The target was a ricin B lectin domain-containing protein from Fusarium.

Target sequence: MPEDGRRGGEQWIQKRKVNVRSQVGGMFVDLKGGGGGYPPVISFDNKTWETNPNQHWIIFSTDVPGDSRVMIKSPVTGGYLSSYGHRRHVDCETSDLWDEKFQWFLDGGDINNITEDQVVSFRSCKYPHLYLDLFGGKGESGQPFITFEENNNNNQKFRLWFR

Starting minibinder sequence: MEEDKKLFAFFKSFSEDEMKAFLKKLKKAKEKNGGKLTDREKNIGLVFYFGWAAANGEEDDDELFELAMEVLQ

Backbone model:
């Protein structure tokens, strides 16, 4: 439930449509089965990343200077990537959209001035010591994304390829 | 929704020791197959472990998480 003051003081604006590409094996963040799959958000590369909406994500940010927060929406289900704590898999859902579980600090880049070769991390706003992380750290399809403590490994590092 | 409630109750009934035993069985299967799980075994394992973790809220059991990492990757 958005409050009027929040709408008047904070707006979430569509900035980019992207693939989110893991530095591990060039795997893409993928909505399993186009929604309804479990684990719901996985690494996947079946060479369809350019046209496959399961691997497309719409990045939103605010107009507030210095605010590095983003929300990451699936064009398939309208859900947003969400975090649930240490070692828990991320989800893609729509309930309680004002909840910080849907918000991520974009570390290492500025969504308003980012290039496809910049390496970024997504740090949970709800669990601000945890990062979007590829479970297992291997470049294999089918591995879930989780949130995990900072480890400075490539499984917490991504590039945004523009669509 | 009724199936989801049944699955959640099933996961809640499964102890940490039972989950470790399950993962150890998968480890044996992995070892017998040259260090690889079949796609079906891997998917079942991922669904079961992460579904169990979601239902039970276990976040800091290092031994269980490390075993899951060893087996399911």
């Amino acid at each position: 439930m958005p409050e009027d003051g929040r709408r008047g003081g904070e707006q979430w604006i569509q900035k980019r449509k992207v693939n989110v590409r893991s530095q591990v094996g060039g795997m893409f963040v993928d909505l399993k089965g186009g929604g309804g799959g479990y684990p719901p958000v996985i690494s996947f590369d079946n060479k369809t990343w350019e046209t496959n909406p399961n691997q497309h994500w719409i990045i939103f940010s605010t107009d507030v200077p210095g605010d590095s927060r983003v929300m990451i929406k699936s064009p398939v289900t309208g859900g947003y990537l969400s975090s649930y704590g240490h070692r828990r898999h991320v989800d893609c859902e729509t309930s309680d959209l004002w909840d910080e579980k849907f918000q991520w600090f974009l570390d290492g880049g500025d969504i308003n001035n980012i290039t496809e070769d910049q390496v970024v991390s997504f740090r949970s706003c709800k669990y601000p010591h945890l990062y979007l992380d590829l479970f297992g750290g291997k470049g294999e399809s089918g591995q879930p994304f989780i949130t995990f403590e900072e480890n400075n490994n490539n499984n917490q590092k991504f590039r945004l390829w523009f669509r | 929704m009724e199936e989801d409630k049944k699955l959640f109750a099933f996961f809640k009934s499964f102890s940490e020791d039972e989950m470790k035993a399950f993962l150890k069985k998968l480890k044996k299967a992995k070892e017998k197959n040259g260090g690889k799980l079949t796609d079906r075994e891997k998917n079942i394992g991922l669904v079961f472990y992460f579904g169990w973790a979601a239902a039970n809220g276990e976040e800091d059991d290092d031994e269980l998480f490390e075993l899951a990492m060893e087996v399911l990757q």

All structures and binding effects described here were computed rather than measured, and may be mistaken.

## Mutant 1: V47W/Q73Y

In the starting design, the first baseline, binder Val47 lay against target Tyr38, and the terminal Gln73 against target Gly136 and Lys138. Calculations indicated that V47W/Q73Y strongly disfavored complex formation. No reliable binding geometry emerged, so the loss could not be traced to either larger side chain.

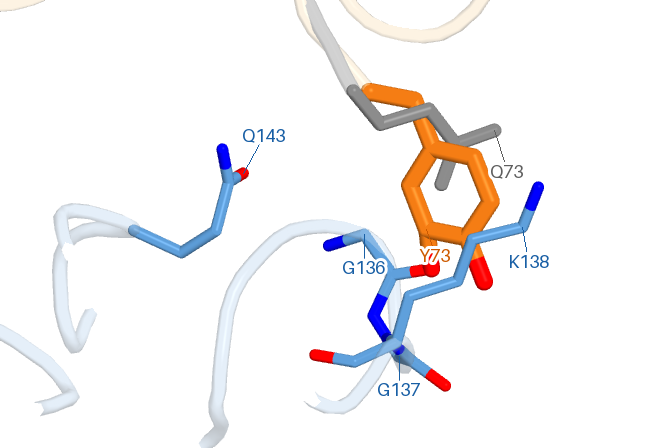
Q73Y near target Gly136 and Lys138, with the old side chain gray, the new one orange and target residues blue. Each close-up shows one of several predicted models, with close polar atoms joined by dashes; a bond that most other predictions lack is treated as absent in the text.

## Mutant 2: L46Q/F50M

On binder helix 3, Leu46 touched target Pro39, Phe135 and Pro144, while Phe50 touched target Tyr38, His89, Phe135, Pro144 and Ile146. The predicted affinity conferred by L46Q/F50M trailed far behind the baseline's. Gln46 traded its packing for a hydrogen bond to target Gln143, and Met50 lost contact with target Tyr38. Polar or flexible replacements probably covered this largely nonpolar surface less well.

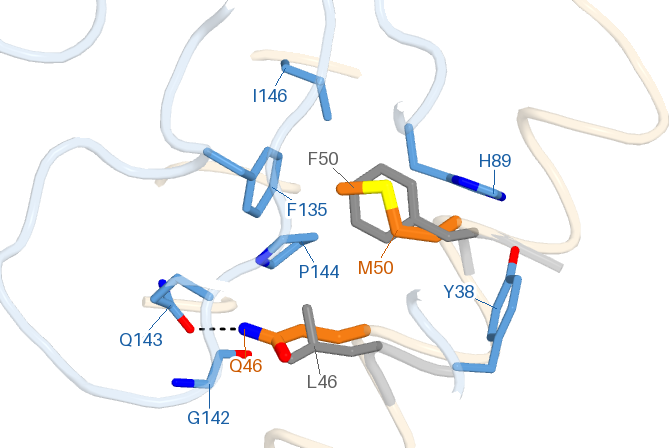
L46Q/F50M with target Tyr38, Phe135, Gln143 and Pro144.

## Mutant 3: F50L/E59R

This mutant replaced the binder's Phe50 and its loop residue Glu59, which shared a backbone hydrogen bond with target Arg87. Compared with the baseline, F50L/E59R produced much looser modelled binding. Leu50 missed target Phe135 and Ile146, and Arg59 found no lasting partner. Both shorter reach and a positive charge near target Arg87 may have contributed.

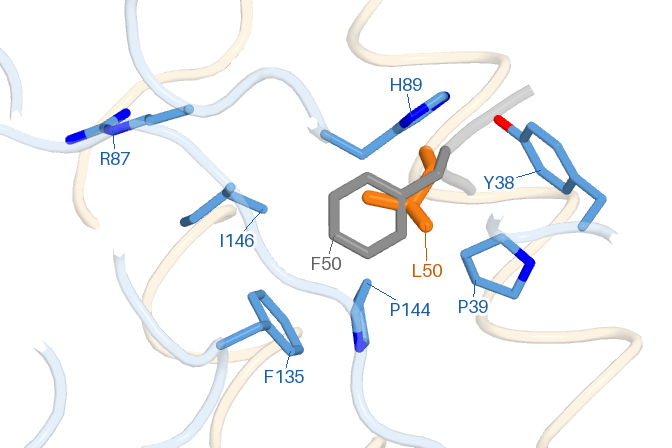
F50L among target Tyr38, His89, Phe135 and Ile146.

## Mutant 4: V47W/M69E

Binder Val47 rested on target Tyr38, and Met69, on helix 4, on target Phe135. The complex bearing V47W/M69E was predicted to be tighter, and this mutant became the baseline. Both positions kept their partners and Glu69 also reached target Gly136, although binder Asn43 lost its hydrogen bond to target Lys32. Tryptophan may have covered the tyrosine better, but neither substitution was tested alone. Its acceptance here cast suspicion on Q73Y in the first mutant.

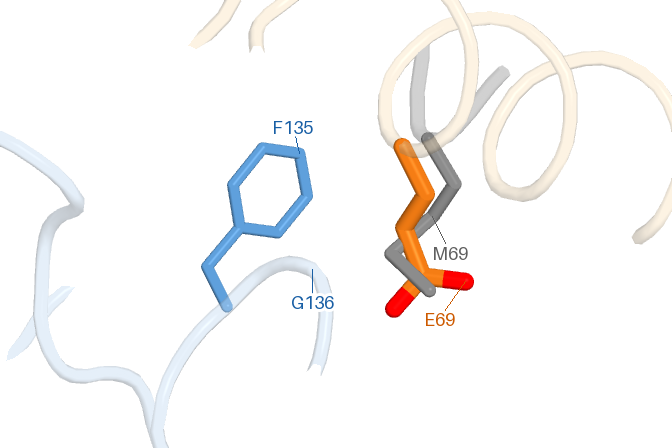
M69E beside target Phe135 and Gly136.

## Mutant 5: K42D/E58K

Binder Lys42, originally salt-bridged to target Glu140, now hydrogen-bonded to target Gln143, while binder Glu58 touched target His86. With K42D/E58K, the computed interaction suffered severely. No dependable pose was found, though the reversed charges could have been repelled by target Glu140 and by the arginines following His86, respectively.

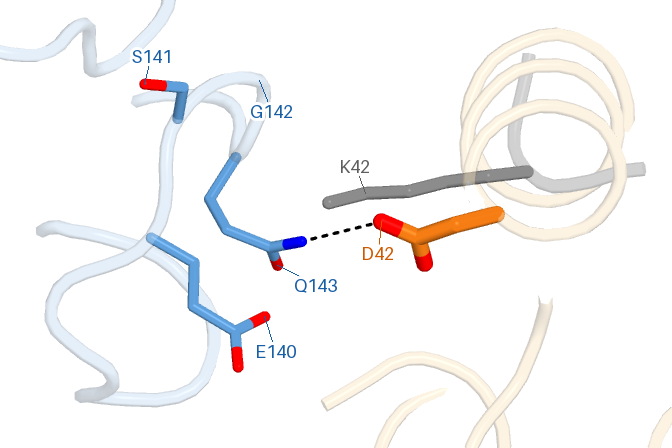
K42D near target Glu140 and Gln143.

## Mutant 6: A54D/D60K

Binder Ala54 and Asp60 only grazed target Arg88 and Arg87, respectively. In the model, A54D/D60K appeared to leave binding no better or worse, and it was not retained. Asp54 gained a salt bridge to target Arg88 and hydrogen bonds to target Tyr38 and His89, while Lys60 made no stable contact. The cost of desolvating a carboxylate, or the charge reversal at position 60, may have offset these gains.

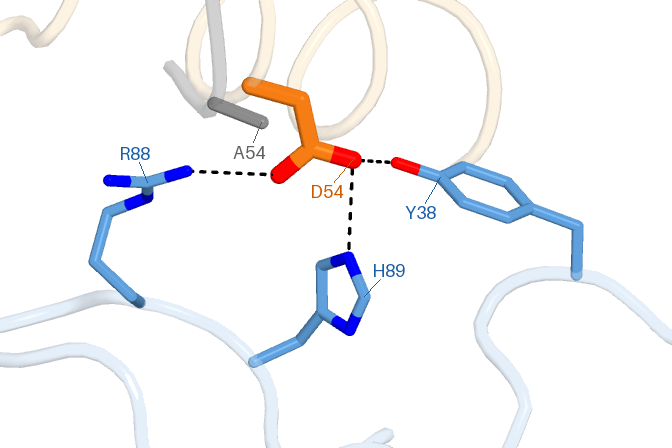
A54D with target Tyr38, Arg88 and His89.

## Mutant 7: F50I/F65Q

Binder Phe50 and Phe65 converged on target Phe135 and Ile146, with Phe65 also meeting target Arg87 and Phe148. Calculations indicated that F50I/F65Q greatly disfavored association. The mutant could not be placed with confidence, plausibly because removing both rings dismantled the interface's hydrophobic center.

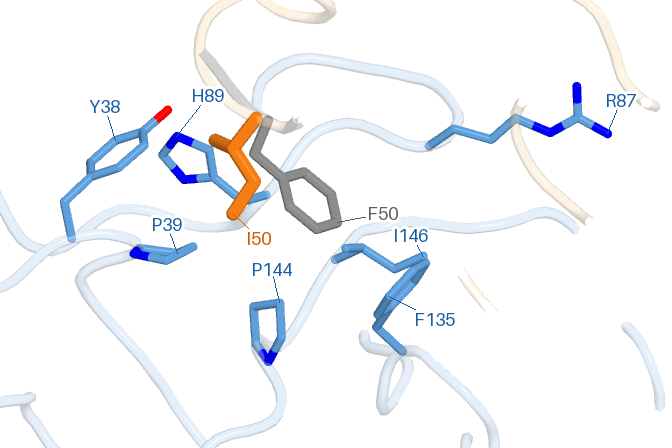
F50I, overlaid on the baseline pose, with target His89, Phe135 and Ile146.

## Mutant 8: F65Y/E69V

Along binder helix 4, Phe65 lay against target Arg87, Phe135, Ile146 and Phe148, and Glu69 against target Phe135 and Gly136. The expected affinity with F65Y/E69V roughly equalled that of the baseline, which stayed in place. Tyr65 kept all those partners except Ile146, and Val69 still touched target Phe135. An aromatic ring at position 65 apparently preserved enough packing.

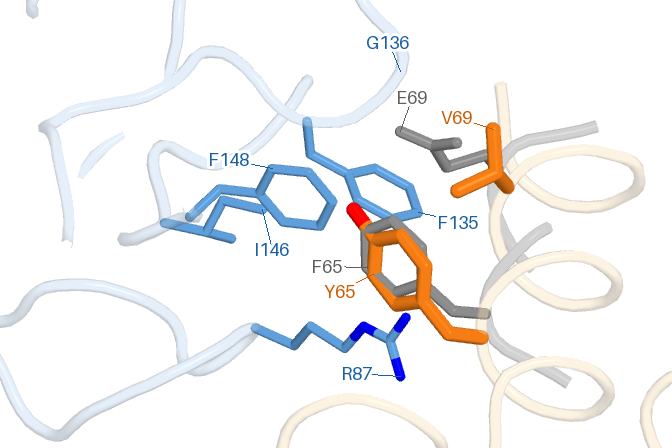
F65Y/E69V with target Arg87, Phe135 and Phe148.

## Mutant 9: F65D/E69L

The same binder pair, Phe65 and Glu69, both neighbors of target Phe135, was replaced again. F65D/E69L produced far looser predicted binding than the baseline. Leu69 stayed on Phe135, but Asp65, despite a salt bridge to target Arg87, lost target Phe135, Ile146 and Phe148. An ion pair seemed a poor exchange for aromatic packing.

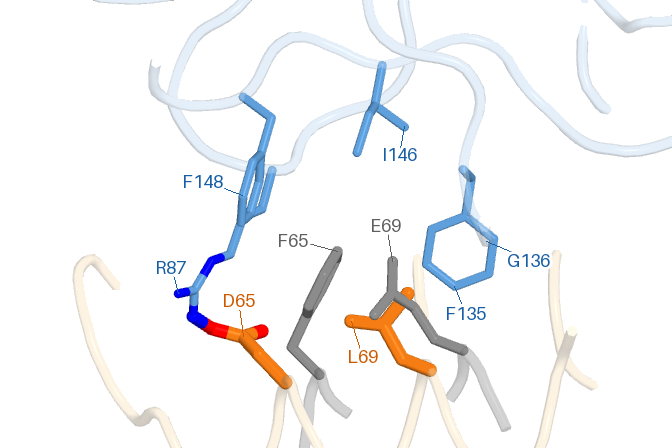
F65D/E69L with target Arg87, Phe135, Ile146 and Phe148.

## Mutant 10: L46F/E58D

Binder Leu46 contacted target Pro39, Phe135 and Pro144, and Glu58 contacted target His86. The modelled complex bearing L46F/E58D was about as tight as the baseline's, and the substitutions were not kept. Phe46 preserved the leucine's packing and added a backbone hydrogen bond to target Tyr38, while binder Phe50 and Gly51 lost theirs. Asp58 disengaged. Position 46 thus seemed to accept another large hydrophobic residue.

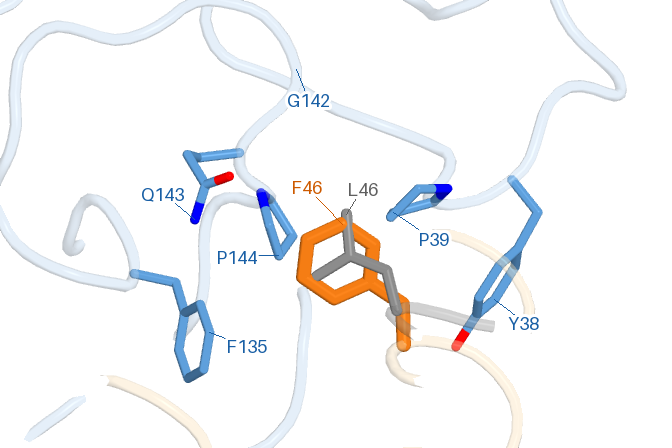
L46F with target Tyr38, Pro39, Phe135 and Pro144.

## Mutant 11: K42S/A68K

Binder Lys42 hydrogen-bonded to target Gln143, whereas Ala68 merely brushed target Phe135. The predicted interaction suffered greatly with K42S/A68K. No trustworthy arrangement resulted. This again suggested a role for Lys42, although a new charge near target Phe135 could also have been costly.

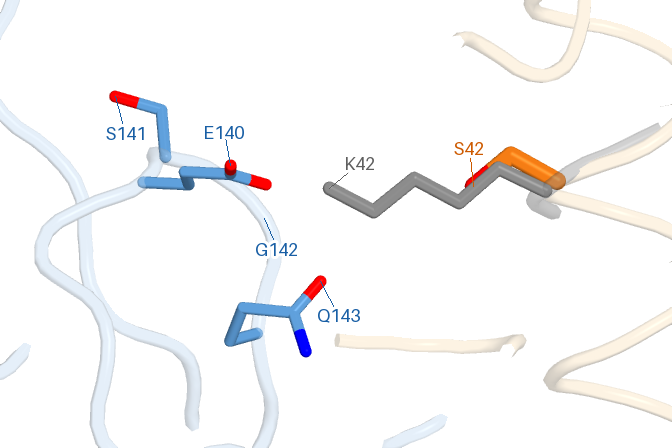
K42S, overlaid on the baseline pose, near target Glu140 and Gln143.

## Mutant 12: G51W/D61E

Binder Gly51 made a backbone hydrogen bond to target Tyr38, and Asp61 scarcely reached target Arg87. In the model, G51W/D61E left the design much worse at binding. Trp51 kept the bond and packed against the tyrosine, and Glu61 remained peripheral, but binder Lys42 and Phe50 lost target Gln143 and Pro39, respectively. The added bulk may have shifted helix 3.

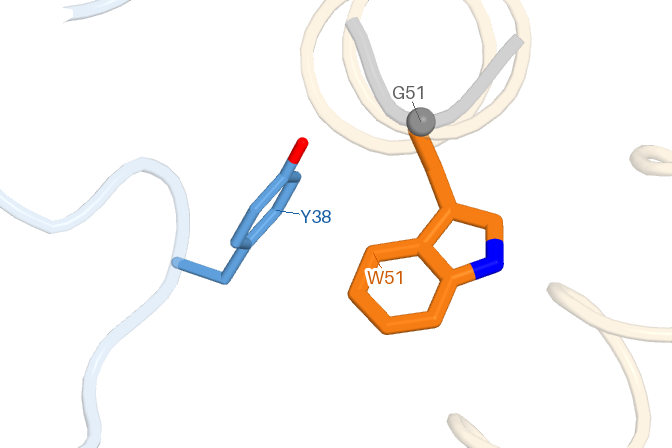
G51W beside target Tyr38.

## Mutant 13: F50W/G51W

Binder Phe50 occupied the nonpolar patch around target Phe135 and, like Gly51, made a backbone hydrogen bond to target Tyr38. Calculations indicated that F50W/G51W heavily disfavored complex formation. Both tryptophans packed against Tyr38, and Trp50 extended to target Arg87 and Arg88, yet binder Leu46 lost target Pro39 and Pro144. The larger rings probably displaced neighboring packing.

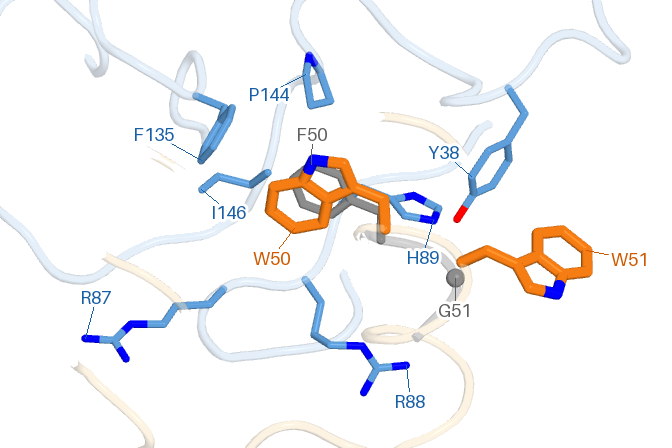
F50W/G51W with target Tyr38, Arg87, Arg88 and Phe135.

## Mutant 14: D4K/G57P

Asp4, on binder helix 1, had no persistent target contact, and Gly57, in the loop after helix 3, only skimmed target Arg88. The predicted affinity conferred by D4K/G57P exceeded the baseline's, and both substitutions were carried forward. Binder Pro57, Ala53 and Asn56 all gained backbone hydrogen bonds to Arg88, although Lys42 and Gly51 lost their bonds to target Gln143 and Tyr38. Proline may have stiffened the loop in a suitable shape. Lys4 remained off the interface, but an indirect contribution could not be excluded.

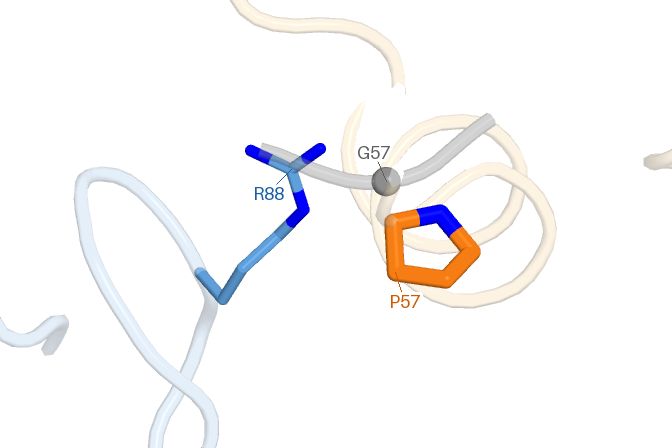
G57P beside target Arg88.

## Mutant 15: W47T/G51I

In the new baseline, binder Trp47 leaned on target Tyr38, which Gly51 now hardly touched. The complex bearing W47T/G51I was predicted to be looser. Both new residues contacted Tyr38, Ile51 also through a backbone hydrogen bond, but binder Phe50 lost target Pro39. Crowding at position 51, loss of the indole, or both could have been responsible.

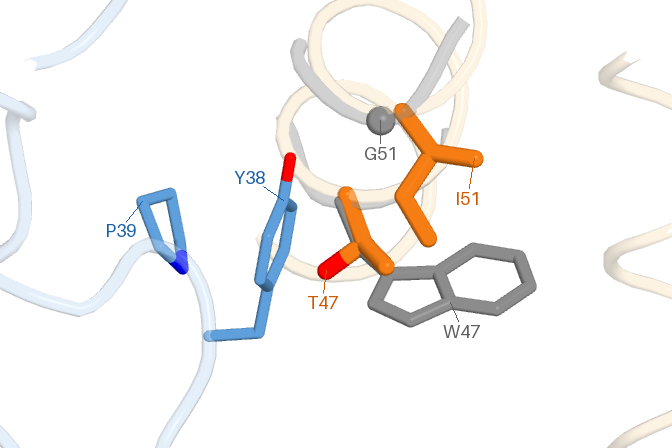
W47T/G51I with target Tyr38 and Pro39.

## Mutant 16: D61N/Q73S

Binder Asp61 lay at the fringe of target Arg87, and Gln73 rested on target Gly136 and Lys138. The computed interaction was essentially unaffected by D61N/Q73S, and the baseline stood. Asn61 stayed marginal, while Ser73 touched Gly136 and made a backbone hydrogen bond to Lys138. A small polar residue apparently sufficed at the terminus.

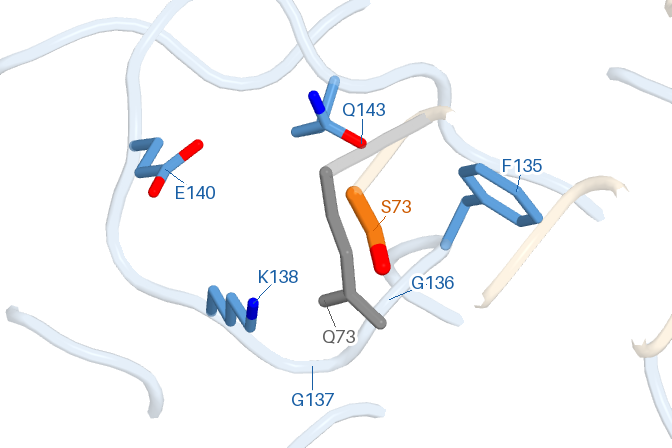
Q73S near target Gly136 and Lys138.

## The final design and the target's preferences

The best design by prediction was mutant 14, carrying D4K/V47W/G57P/M69E relative to the start, and its interface was modelled with confidence.

Final sequence: MEEKKKLFAFFKSFSEDEMKAFLKKLKKAKEKNGGKLTDREKNIGLWFYFGWAAANPEEDDDELFELAEEVLQ

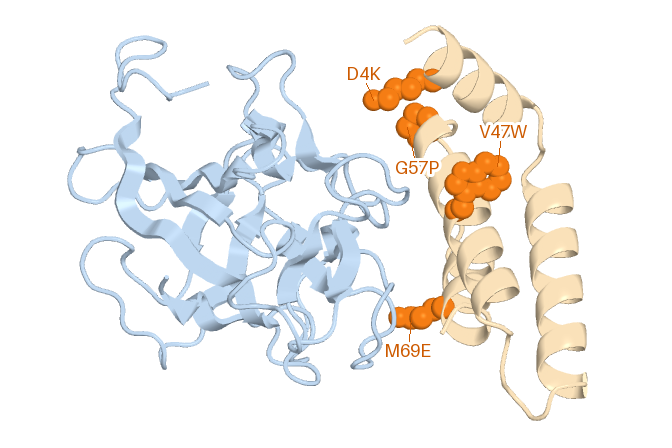
The final complex, with the target pale blue, the binder pale orange and the D4K/V47W/G57P/M69E side chains as orange spheres.

Because substitutions came in pairs, preferences at single positions remained inferences. The predictions favored a hydrophobic center over target Phe135, Pro144 and Ile146, built from phenylalanine at binder position 50, leucine or phenylalanine at 46, and phenylalanine or tyrosine at 65. Around it, they favored binder Lys42 near target Glu140, Trp47 on target Tyr38 in combination with Glu69, a Pro57 loop offering its backbone to target Arg88, and acidic Asp60 and Asp62 facing target Arg87.

The predictions argued against replacing binder Phe50 or Lys42, enlarging Gly51, or putting nonaromatic polar residues at 46 or 65. Extra salt bridges and larger rings did not by themselves ensure tighter predicted binding, especially where the central packing was disturbed.